# Fitting a minibinder to a TetR family domain

A tryptophan on one of the target's helices stood out in the starting complex, where the binder both packed against it and formed a hydrogen bond with it. The target was a TetR family transcriptional regulator C-terminal domain-containing protein from Enterobacteriaceae, and its partner was a helical minibinder of 93 residues. All structures and outcomes here were predicted, not measured.

Target sequence: NPGRFKVLQNILESWQALVAACLSDALSSGEISSNMNNTQLAAIFWSGWEGAVMRSKLYCSTEPVYDFWSYFKTSVRYQSSQEATTDQ

Starting binder: QESLGFLKKLVEAVLLYLQANVQILFSGLSDETADKVVDKVSKFMKTFIREWDEAEDDEDKEKVADKYVRKIIKIIVLIGLGGEEFEEEIEED

Here is the predicted structure of the unmutated complex.
Amino acid sequence: NPGRFKVLQNILESWQALVAACLSDALSSGEISSNMNNTQLAAIFWSGWEGAVMRSKLYCSTEPVYDFWSYFKTSVRYQSSQEATTDQ
Amino acid sequence: QESLGFLKKLVEAVLLYLQANVQILFSGLSDETADKVVDKVSKFMKTFIREWDEAEDDEDKEKVADKYVRKIIKIIVLIGLGGEEFEEEIEED
Repeated sequence: NPGRFKVLQNILESWQALVAACLSDALSSGEISSNMNNTQLAAIFWSGWEGAVMRSKLYCSTEPVYDFWSYFKTSVRYQSSQEATTDQ
Repeated sequence: QESLGFLKKLVEAVLLYLQANVQILFSGLSDETADKVVDKVSKFMKTFIREWDEAEDDEDKEKVADKYVRKIIKIIVLIGLGGEEFEEEIEED
């Protein structure tokens, strides 16, 4: 049991690091908000993805994960725009 | 130049995640079925990169990313339903 949990932890940390690297590049290009922590966004991505996968398996449907994908990509882009306008 | 580079990298990350973790994500798969999943994901990686590079504008690139996300999800759902249904889908593709 402890060894299995450690393997799962390492896998999750590796994938979060990949997503965090992708988000770091997007921050450098100005695609995402400076108020967002890349580590937090990466954790949100995988938590949301895995939760949506569970629903997709339960409902035999691609839509829960596809809806999450659509929300995540839009959210990180509009977060930058909305933050600029709401500061006024 | 590539305003959607993070979408490309996210799709690649999910493909790599699925490819690397087939046996962990779907316990009880035969070695033959797991190999078929890995082969299918490897094919998607190659065709995704080609279609992404061939897309001429950001709108078409985003459509390519969306298309491959749905292909990835379909694999995950079909494996979850059982290997028999997955094998039929692979052979049709």

That tryptophan, target Trp69, met helices 1 and 3 of the binder. Each mutant was built on the best design so far, called the baseline, and compared with it. Mutations always refer to the binder.

## 1. L4E and D66N

Binder loop residue Leu4 made a backbone hydrogen bond to target Glu31. In helix 3, Asp66 touched target Tyr66, hydrogen-bonded to Trp69 and formed a salt bridge with Lys73. Once L4E and D66N were introduced, the predicted interaction weakened, and both were dropped.

Glu4 traded the backbone bond for a salt bridge with target Arg77, while Asn66 reduced the Lys73 bridge to a hydrogen bond. Losing that charge pair may have hurt, though neither mutation was tested alone.

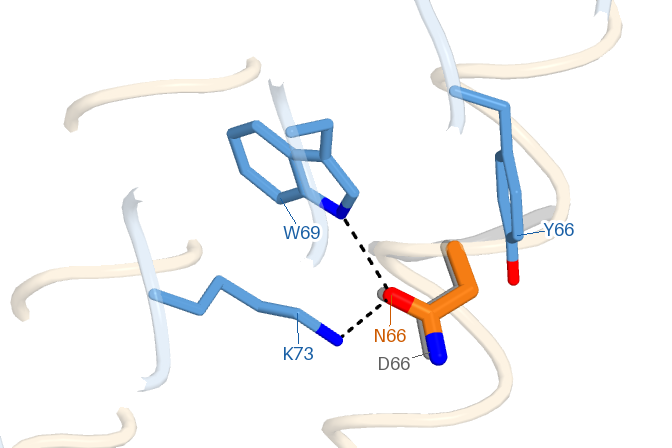
D66N beside target Tyr66, Trp69 and Lys73, with the old side chain gray, the new one orange and target residues blue. These views use one predicted model apiece and draw its polar contacts as dashes; the text goes by what most predictions agree on, which may be fewer bonds.

## 2. Y17W

Tyr17, in binder helix 1, lay against target Trp15 and Trp46 and hydrogen-bonded to Glu50. Y17W improved predicted binding and became the baseline.

Trp17 kept those interactions and extended its packing to target Trp49, Glu50 and Val53, while nearby binder residues also gained contacts. The larger indole ring probably filled this aromatic patch more completely.

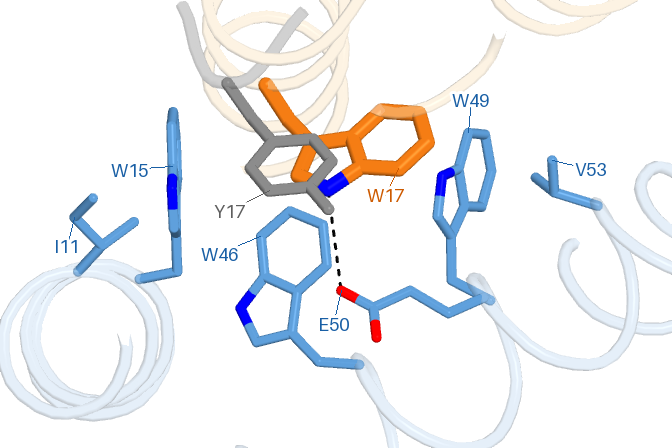
Y17W among target Trp15, Trp46, Trp49, Glu50 and Val53.

## 3. G5I, N21K and I73L

In binder helix 1, the Gly5 backbone bonded to target Glu31, and Asn21 grazed target Trp15. Ile73, in helix 3, met target Thr62, Val65 and Tyr66. After these mutations, the modelled interface was far less stable, and the baseline stood.

Ile5 kept the backbone bond, Lys21 paired with target Glu50, and Leu73 additionally reached target Trp49. However, binder Val14 and Leu16 lost contact with target Trp46 and Trp15, respectively. Disturbed helix 1 packing may have outweighed the gains, but no single mutation could be blamed.

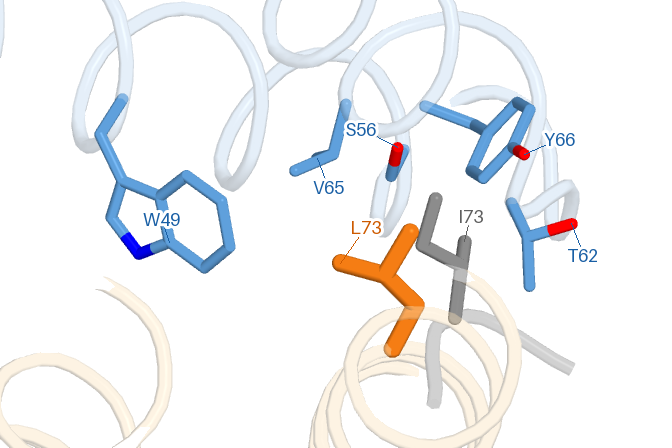
I73L near target Trp49, Thr62, Val65 and Tyr66.

## 4. R50K

Arg50, in binder helix 2, had no lasting contact with the target. R50K was neutral for predicted binding and was not kept. Lys50 also stayed clear of the interface, so swapping one positive side chain for another presumably mattered little.

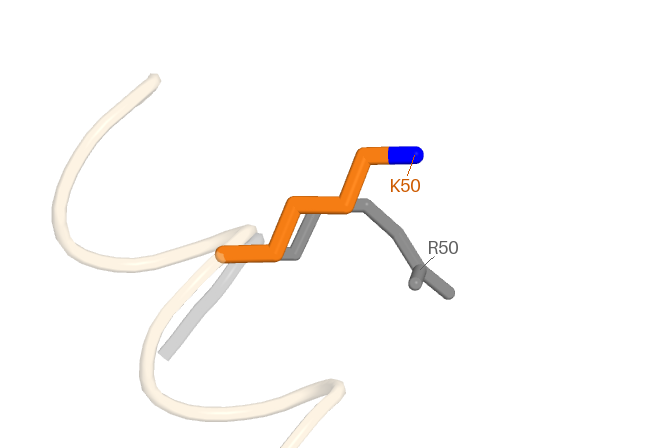
R50K, with no target residue close enough to draw.

## 5. S3K and W17L

Binder loop residue Ser3 brushed target Glu31, while Trp17 covered target Trp15, Trp46, Trp49, Glu50 and Val53. When S3K and W17L were tried, the baseline remained the better predicted binder.

Lys3 stayed peripheral. Leu17 reached only target Trp15 and Trp46, and binder Leu25 and Phe26 let go of target Lys57. The missing indole was the likelier cause, consistent with the earlier gain from Y17W.

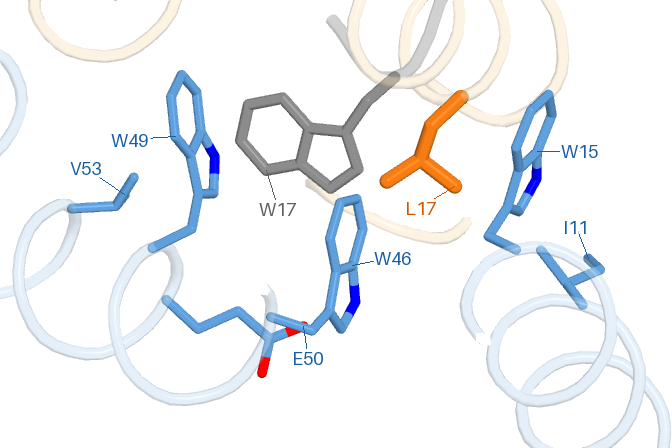
W17L among target Trp15, Trp46, Trp49, Glu50 and Val53.

## 6. V14M

Val14, in binder helix 1, nestled against target Phe45, Trp46 and Trp49. With V14M, binding was expected to decrease, so valine stayed.

Met14 exchanged target Trp46 for Trp69. Binder Trp17 also lost target Glu50, and binder Val69 lost target Trp49. Although hydrophobic, the long, unbranched methionine may have had a shape that unsettled its neighbours.

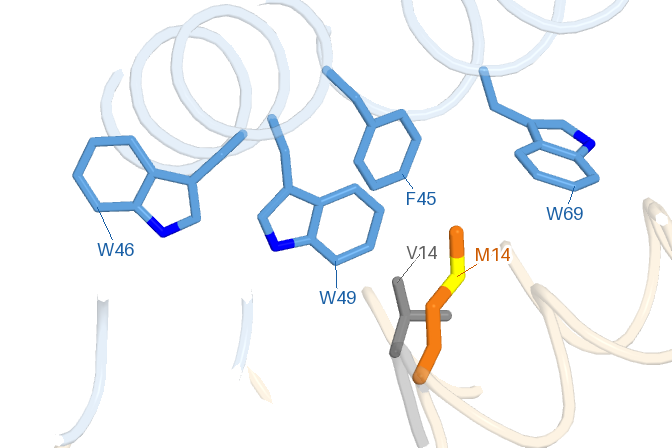
V14M against target Phe45, Trp46, Trp49 and Trp69.

## 7. L10F and I76Q

Leu10, in binder helix 1, touched target Val19, Cys22, Phe45, Trp69 and Phe72. Ile76, in helix 3, rested on target Val53 and Lys57. Once both were mutated, the predicted interaction persisted at about the same strength, and neither mutation was adopted.

The binder nevertheless shifted. Phe10 met target Trp15, Phe45, Trp49 and Trp69, and Gln76 hydrogen-bonded to target Trp49. The new contacts apparently compensated for those lost.

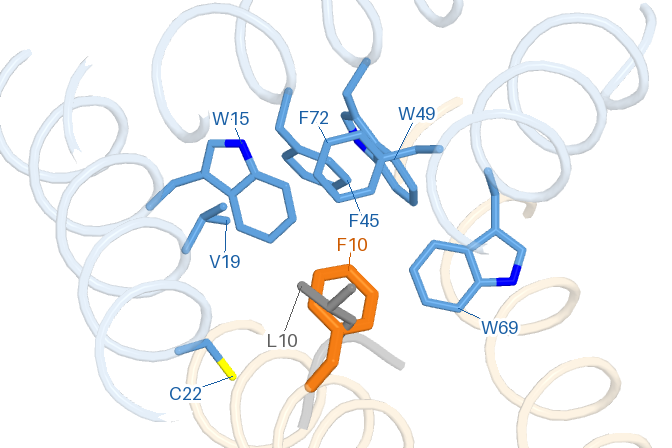
L10F with target Trp15, Val19, Cys22, Phe45, Trp49, Trp69 and Phe72.

## 8. L16M and I73A

Leu16, in binder helix 1, leaned on target Trp15, and binder Ile73 on target Thr62, Val65 and Tyr66. L16M with I73A was an upgrade to predicted binding, and both were carried forward.

Met16 kept target Trp15. Ala73 gave up target Tyr66, while binder Val77 gained target Ser61. A smaller side chain may have let helix 3 settle, although methionine could also have contributed. Binder Trp17 lost its hydrogen bond to target Glu50, suggesting that this bond was dispensable.

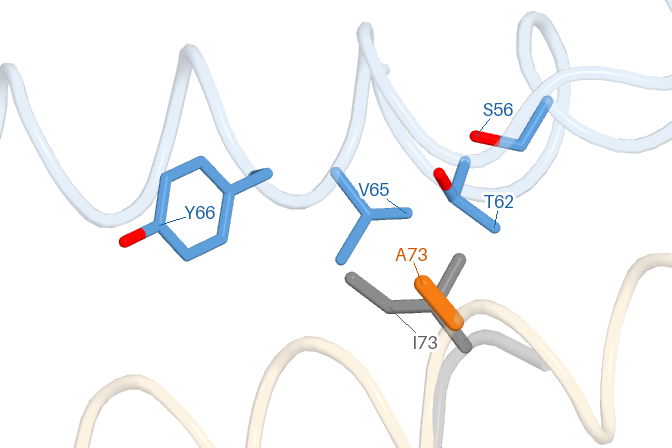
I73A beside target Ser56, Thr62, Val65 and Tyr66.

## 9. L10Y and L81Q

Binder Leu10 occupied the hydrophobic patch around target Val19 and Phe45, and Leu81, in helix 3, covered target Cys60. Against L10Y with L81Q, the baseline was predicted to bind better and was retained.

Tyr10 hydrogen-bonded to the backbone of target Phe45 and reached Trp46, Trp49 and Phe68, but left Cys22 and Trp69. Gln81 scarcely reached target Cys60, and binder Leu4 and Gly5 lost their backbone bonds to target Glu31. Accommodating tyrosine may have disturbed the start of helix 1, though this mutant did not separate the two effects.

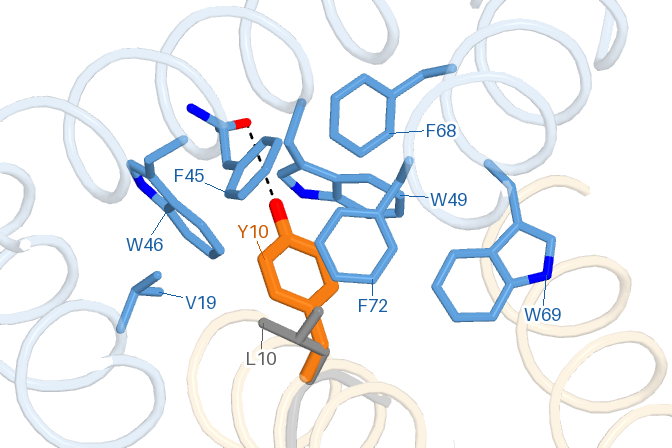
L10Y amid target Val19, Phe45, Trp46, Trp49, Phe68, Trp69 and Phe72.

## 10. V14K and N21M

Binder Val14 faced target Phe45, Trp46 and Trp49, while Asn21 only skimmed target Trp15. With V14K and N21M, expected binding fell below the baseline, and both were discarded.

Met21 made firmer contact with target Trp15. Lys14 exchanged target Trp46 for Trp69, as methionine had, with similar losses among its neighbours. A long, unbranched chain again seemed unsuitable, perhaps with an added cost for burying charge, although N21M could have contributed.

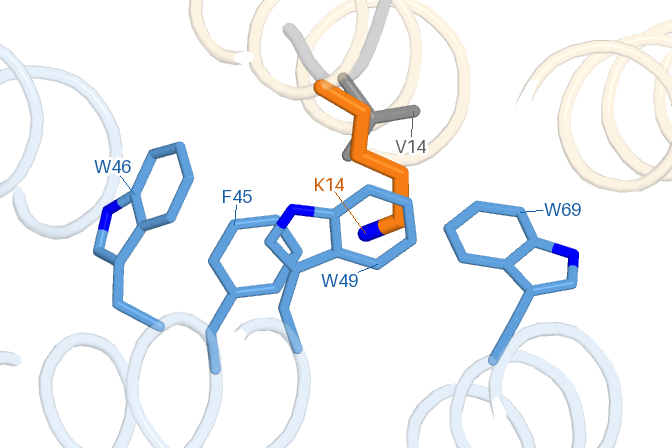
V14K against target Phe45, Trp46, Trp49 and Trp69.

## 11. A13F, D66E and R70A

Ala13, in binder helix 1, touched target Leu18 and Trp46. In helix 3, Asp66 engaged target Tyr66, Trp69 and Lys73, and binder Arg70 lay on the same tyrosine. The modelled interface after these mutations was about as stable as before, so none was kept.

Phe13 added target Val19 and Cys22. Glu66 preserved the hydrogen bond and salt bridge, but neither it nor Ala70 held target Tyr66, and binder Lys9 lost its bridge to target Asp25. Gains and losses plausibly cancelled.

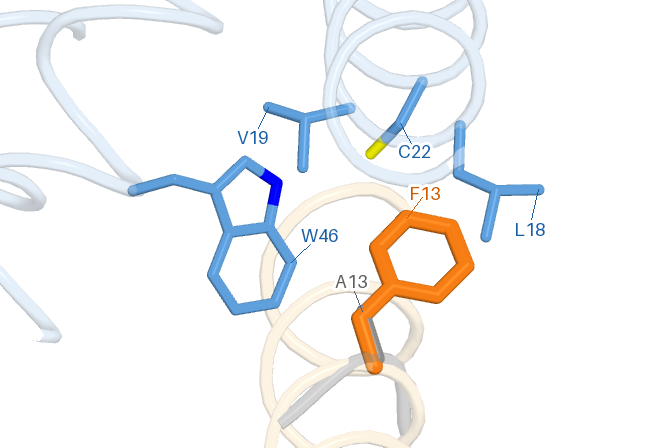
A13F beside target Leu18, Val19, Cys22 and Trp46.

## 12. F6Y, A20D and G80A

In binder helix 1, Phe6 contacted target Ala26, Glu31, Ile32 and Val76, while Ala20 touched target Trp15. Gly80, in helix 3, had no consistent partner. Together, the mutations amounted to a predicted upgrade and formed the next baseline.

Tyr6 retained target Ala26, Glu31 and Ile32, and Asp20 stayed on target Trp15. Ala80 reached target Lys57. Alanine adds a methyl group and favors helices more than glycine does, which may have helped, but the credit belonged to the set.

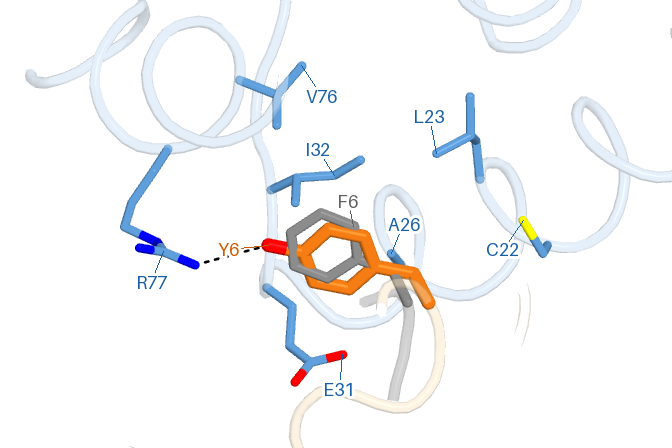
F6Y near target Ala26, Glu31, Ile32, Val76 and Arg77.

## 13. Y6R, L10R and F26L

Binder Tyr6 lay on target Ala26, Glu31 and Ile32, and binder Leu10 on target Val19, Cys22, Phe45 and Trp69. Phe26, in a binder loop, met target Lys57. Once these mutations were introduced, the predicted interaction weakened drastically, and all were rejected.

The binder could no longer be placed reliably, so no new contacts could be read. Forcing charged arginines into largely hydrophobic surroundings was a likely cause, though F26L may have shared the blame.

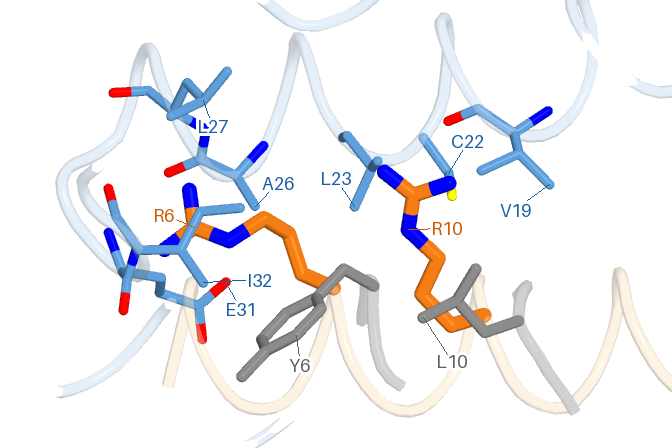
Y6R and L10R laid onto the earlier design's pose, near target Val19, Cys22, Ala26, Glu31 and Ile32.

## 14. A13I and V14L

Binder Ala13 touched target Leu18 and Trp46, and its neighbour Val14 met target Phe45, Trp46 and Trp49. A13I with V14L improved computed binding, and both entered the baseline.

Ile13 added target Trp15 and Val19. Leu14 gained target Trp69 while keeping Trp46, which neither methionine nor lysine had managed. Moderately larger, branched side chains seemed to fill the space well, though their separate contributions were unknown.

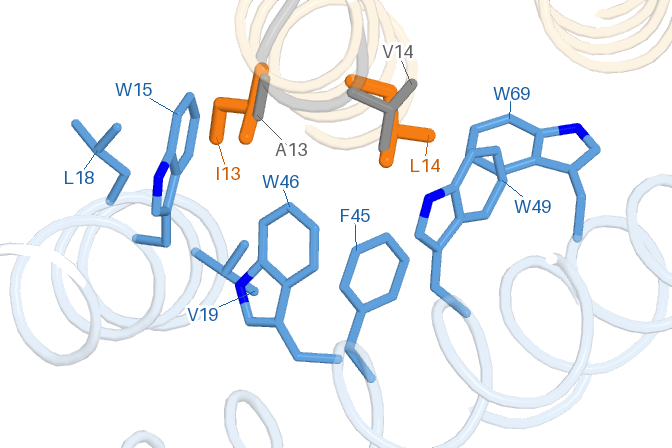
A13I and V14L among target Trp15, Leu18, Val19, Phe45, Trp46, Trp49 and Trp69.

## 15. K74R and L81Q

In binder helix 3, Lys74 grazed target Thr62, and Leu81 covered target Cys60. After K74R and L81Q, the modelled interface was roughly as stable as before, and the baseline stood.

Both new side chains made only glancing contact. Packing on target Cys60 therefore seemed of little importance, pointing to L10Y as the likelier problem in mutant 9.

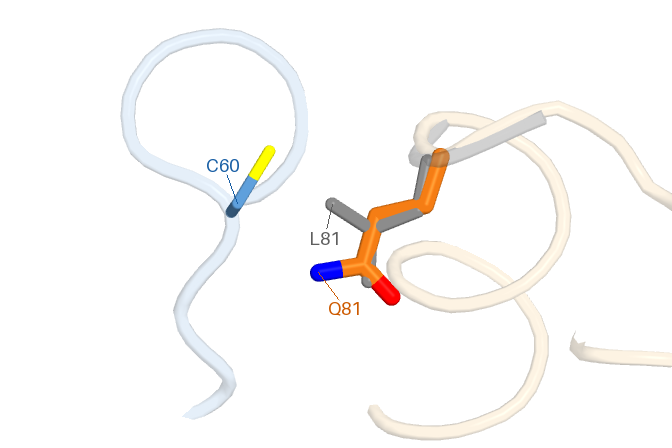
L81Q next to target Cys60.

## 16. K9R

Lys9, in binder helix 1, rested against target Cys22. K9R was neutral for predicted binding and was set aside.

Arg9 made the same contact, probably because both side chains offer a hydrocarbon stem. Binder Arg70 traded its hydrogen bond to target Tyr66 for polar contacts with Thr62 and Glu63, without evident benefit.

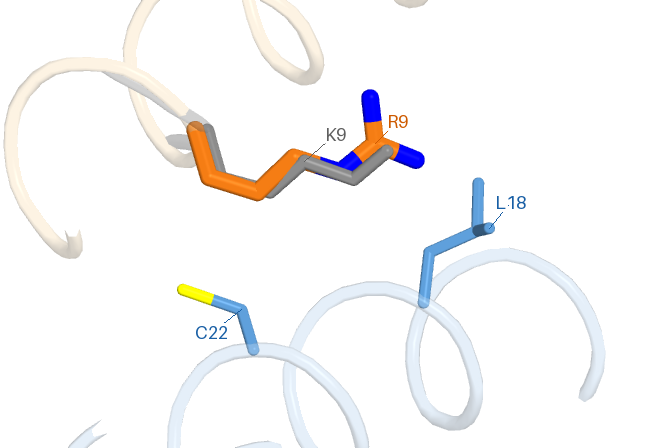
K9R beside target Leu18 and Cys22.

## 17. E2N, K9R and K36R

Binder loop residue Glu2 brushed target Glu31, Lys9 touched target Cys22, and Lys36 in binder helix 2 had no regular target partner. With these mutations, predicted binding only matched the baseline, which was retained.

Asn2 remained marginal, Arg9 kept its partner, and Arg36 found none. Little had apparently changed where the proteins met.

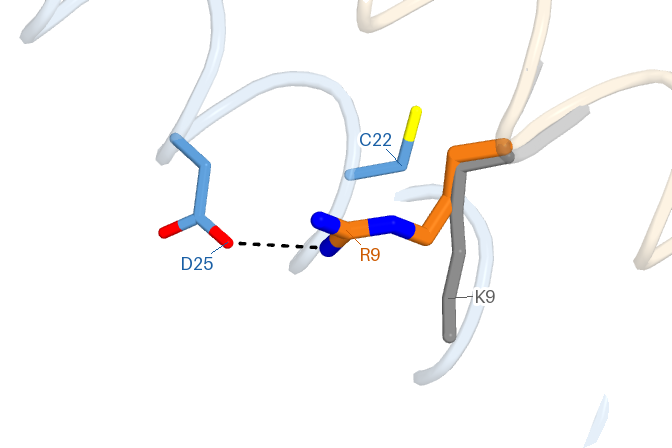
K9R near target Cys22 and Asp25.

## 18. S42K and T47D

Ser42 and Thr47, in binder helix 2, made no persistent target contacts. With S42K and T47D, binding was expected to stay level, and neither was adopted. The new charges were presumably too distant from the target to matter.

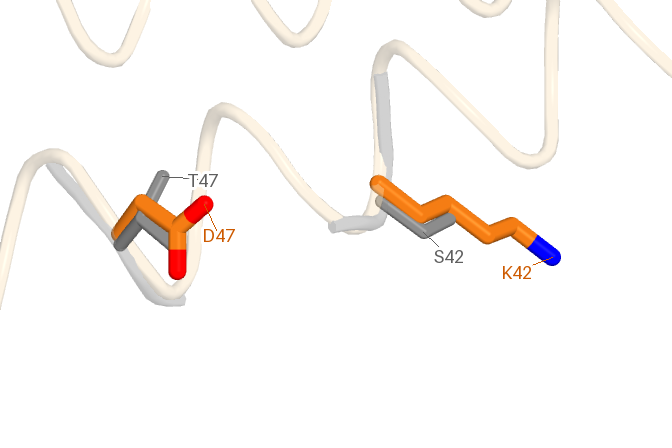
S42K and T47D, with no target residue near enough to draw.

## The resulting design

Mutant 14 was the best overall, carrying F6Y, A13I, V14L, L16M, Y17W, A20D, I73A and G80A. It was predicted to bind far better than the starting design, with a confidently modelled interface.

Final binder: QESLGYLKKLVEILLMWLQDNVQILFSGLSDETADKVVDKVSKFMKTFIREWDEAEDDEDKEKVADKYVRKIAKIIVLIALGGEEFEEEIEED

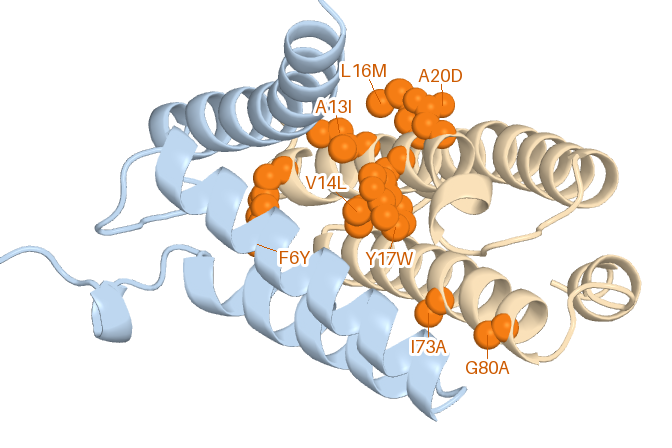
The final complex, with the target pale blue, the binder pale orange and side chains that differ from the start as orange spheres.

## What this target wants from a binder

The predictions favored a closely fitted hydrophobic face on binder helix 1. Tryptophan at position 17, spread across target Trp15, Trp46 and Trp49, was the only improvement isolated by a single mutation. Branched Ile13 and Leu14 were favored together. Leucine suited position 10, an aromatic ring suited position 6, and leucine or methionine at 16 covered target Trp15.

On binder helix 3, the favored design kept acidic residues at 62 and 66 opposite target Lys73, with hydrophobic residues at 69, 72, 76 and 77. Small alanines at 73 and 80 arrived in improved combinations. Mutations in helix 2 offered no predicted gain.

The predictions argued against shrinking binder Trp17 or putting long, unbranched chains at 14. With less certainty, because the mutations came in groups, they disfavored positive charge at 6, 10 or 14, tyrosine at 10, and loss of the charge at 66. Overall, they favored filling the target's aromatic surface while preserving the packing around it.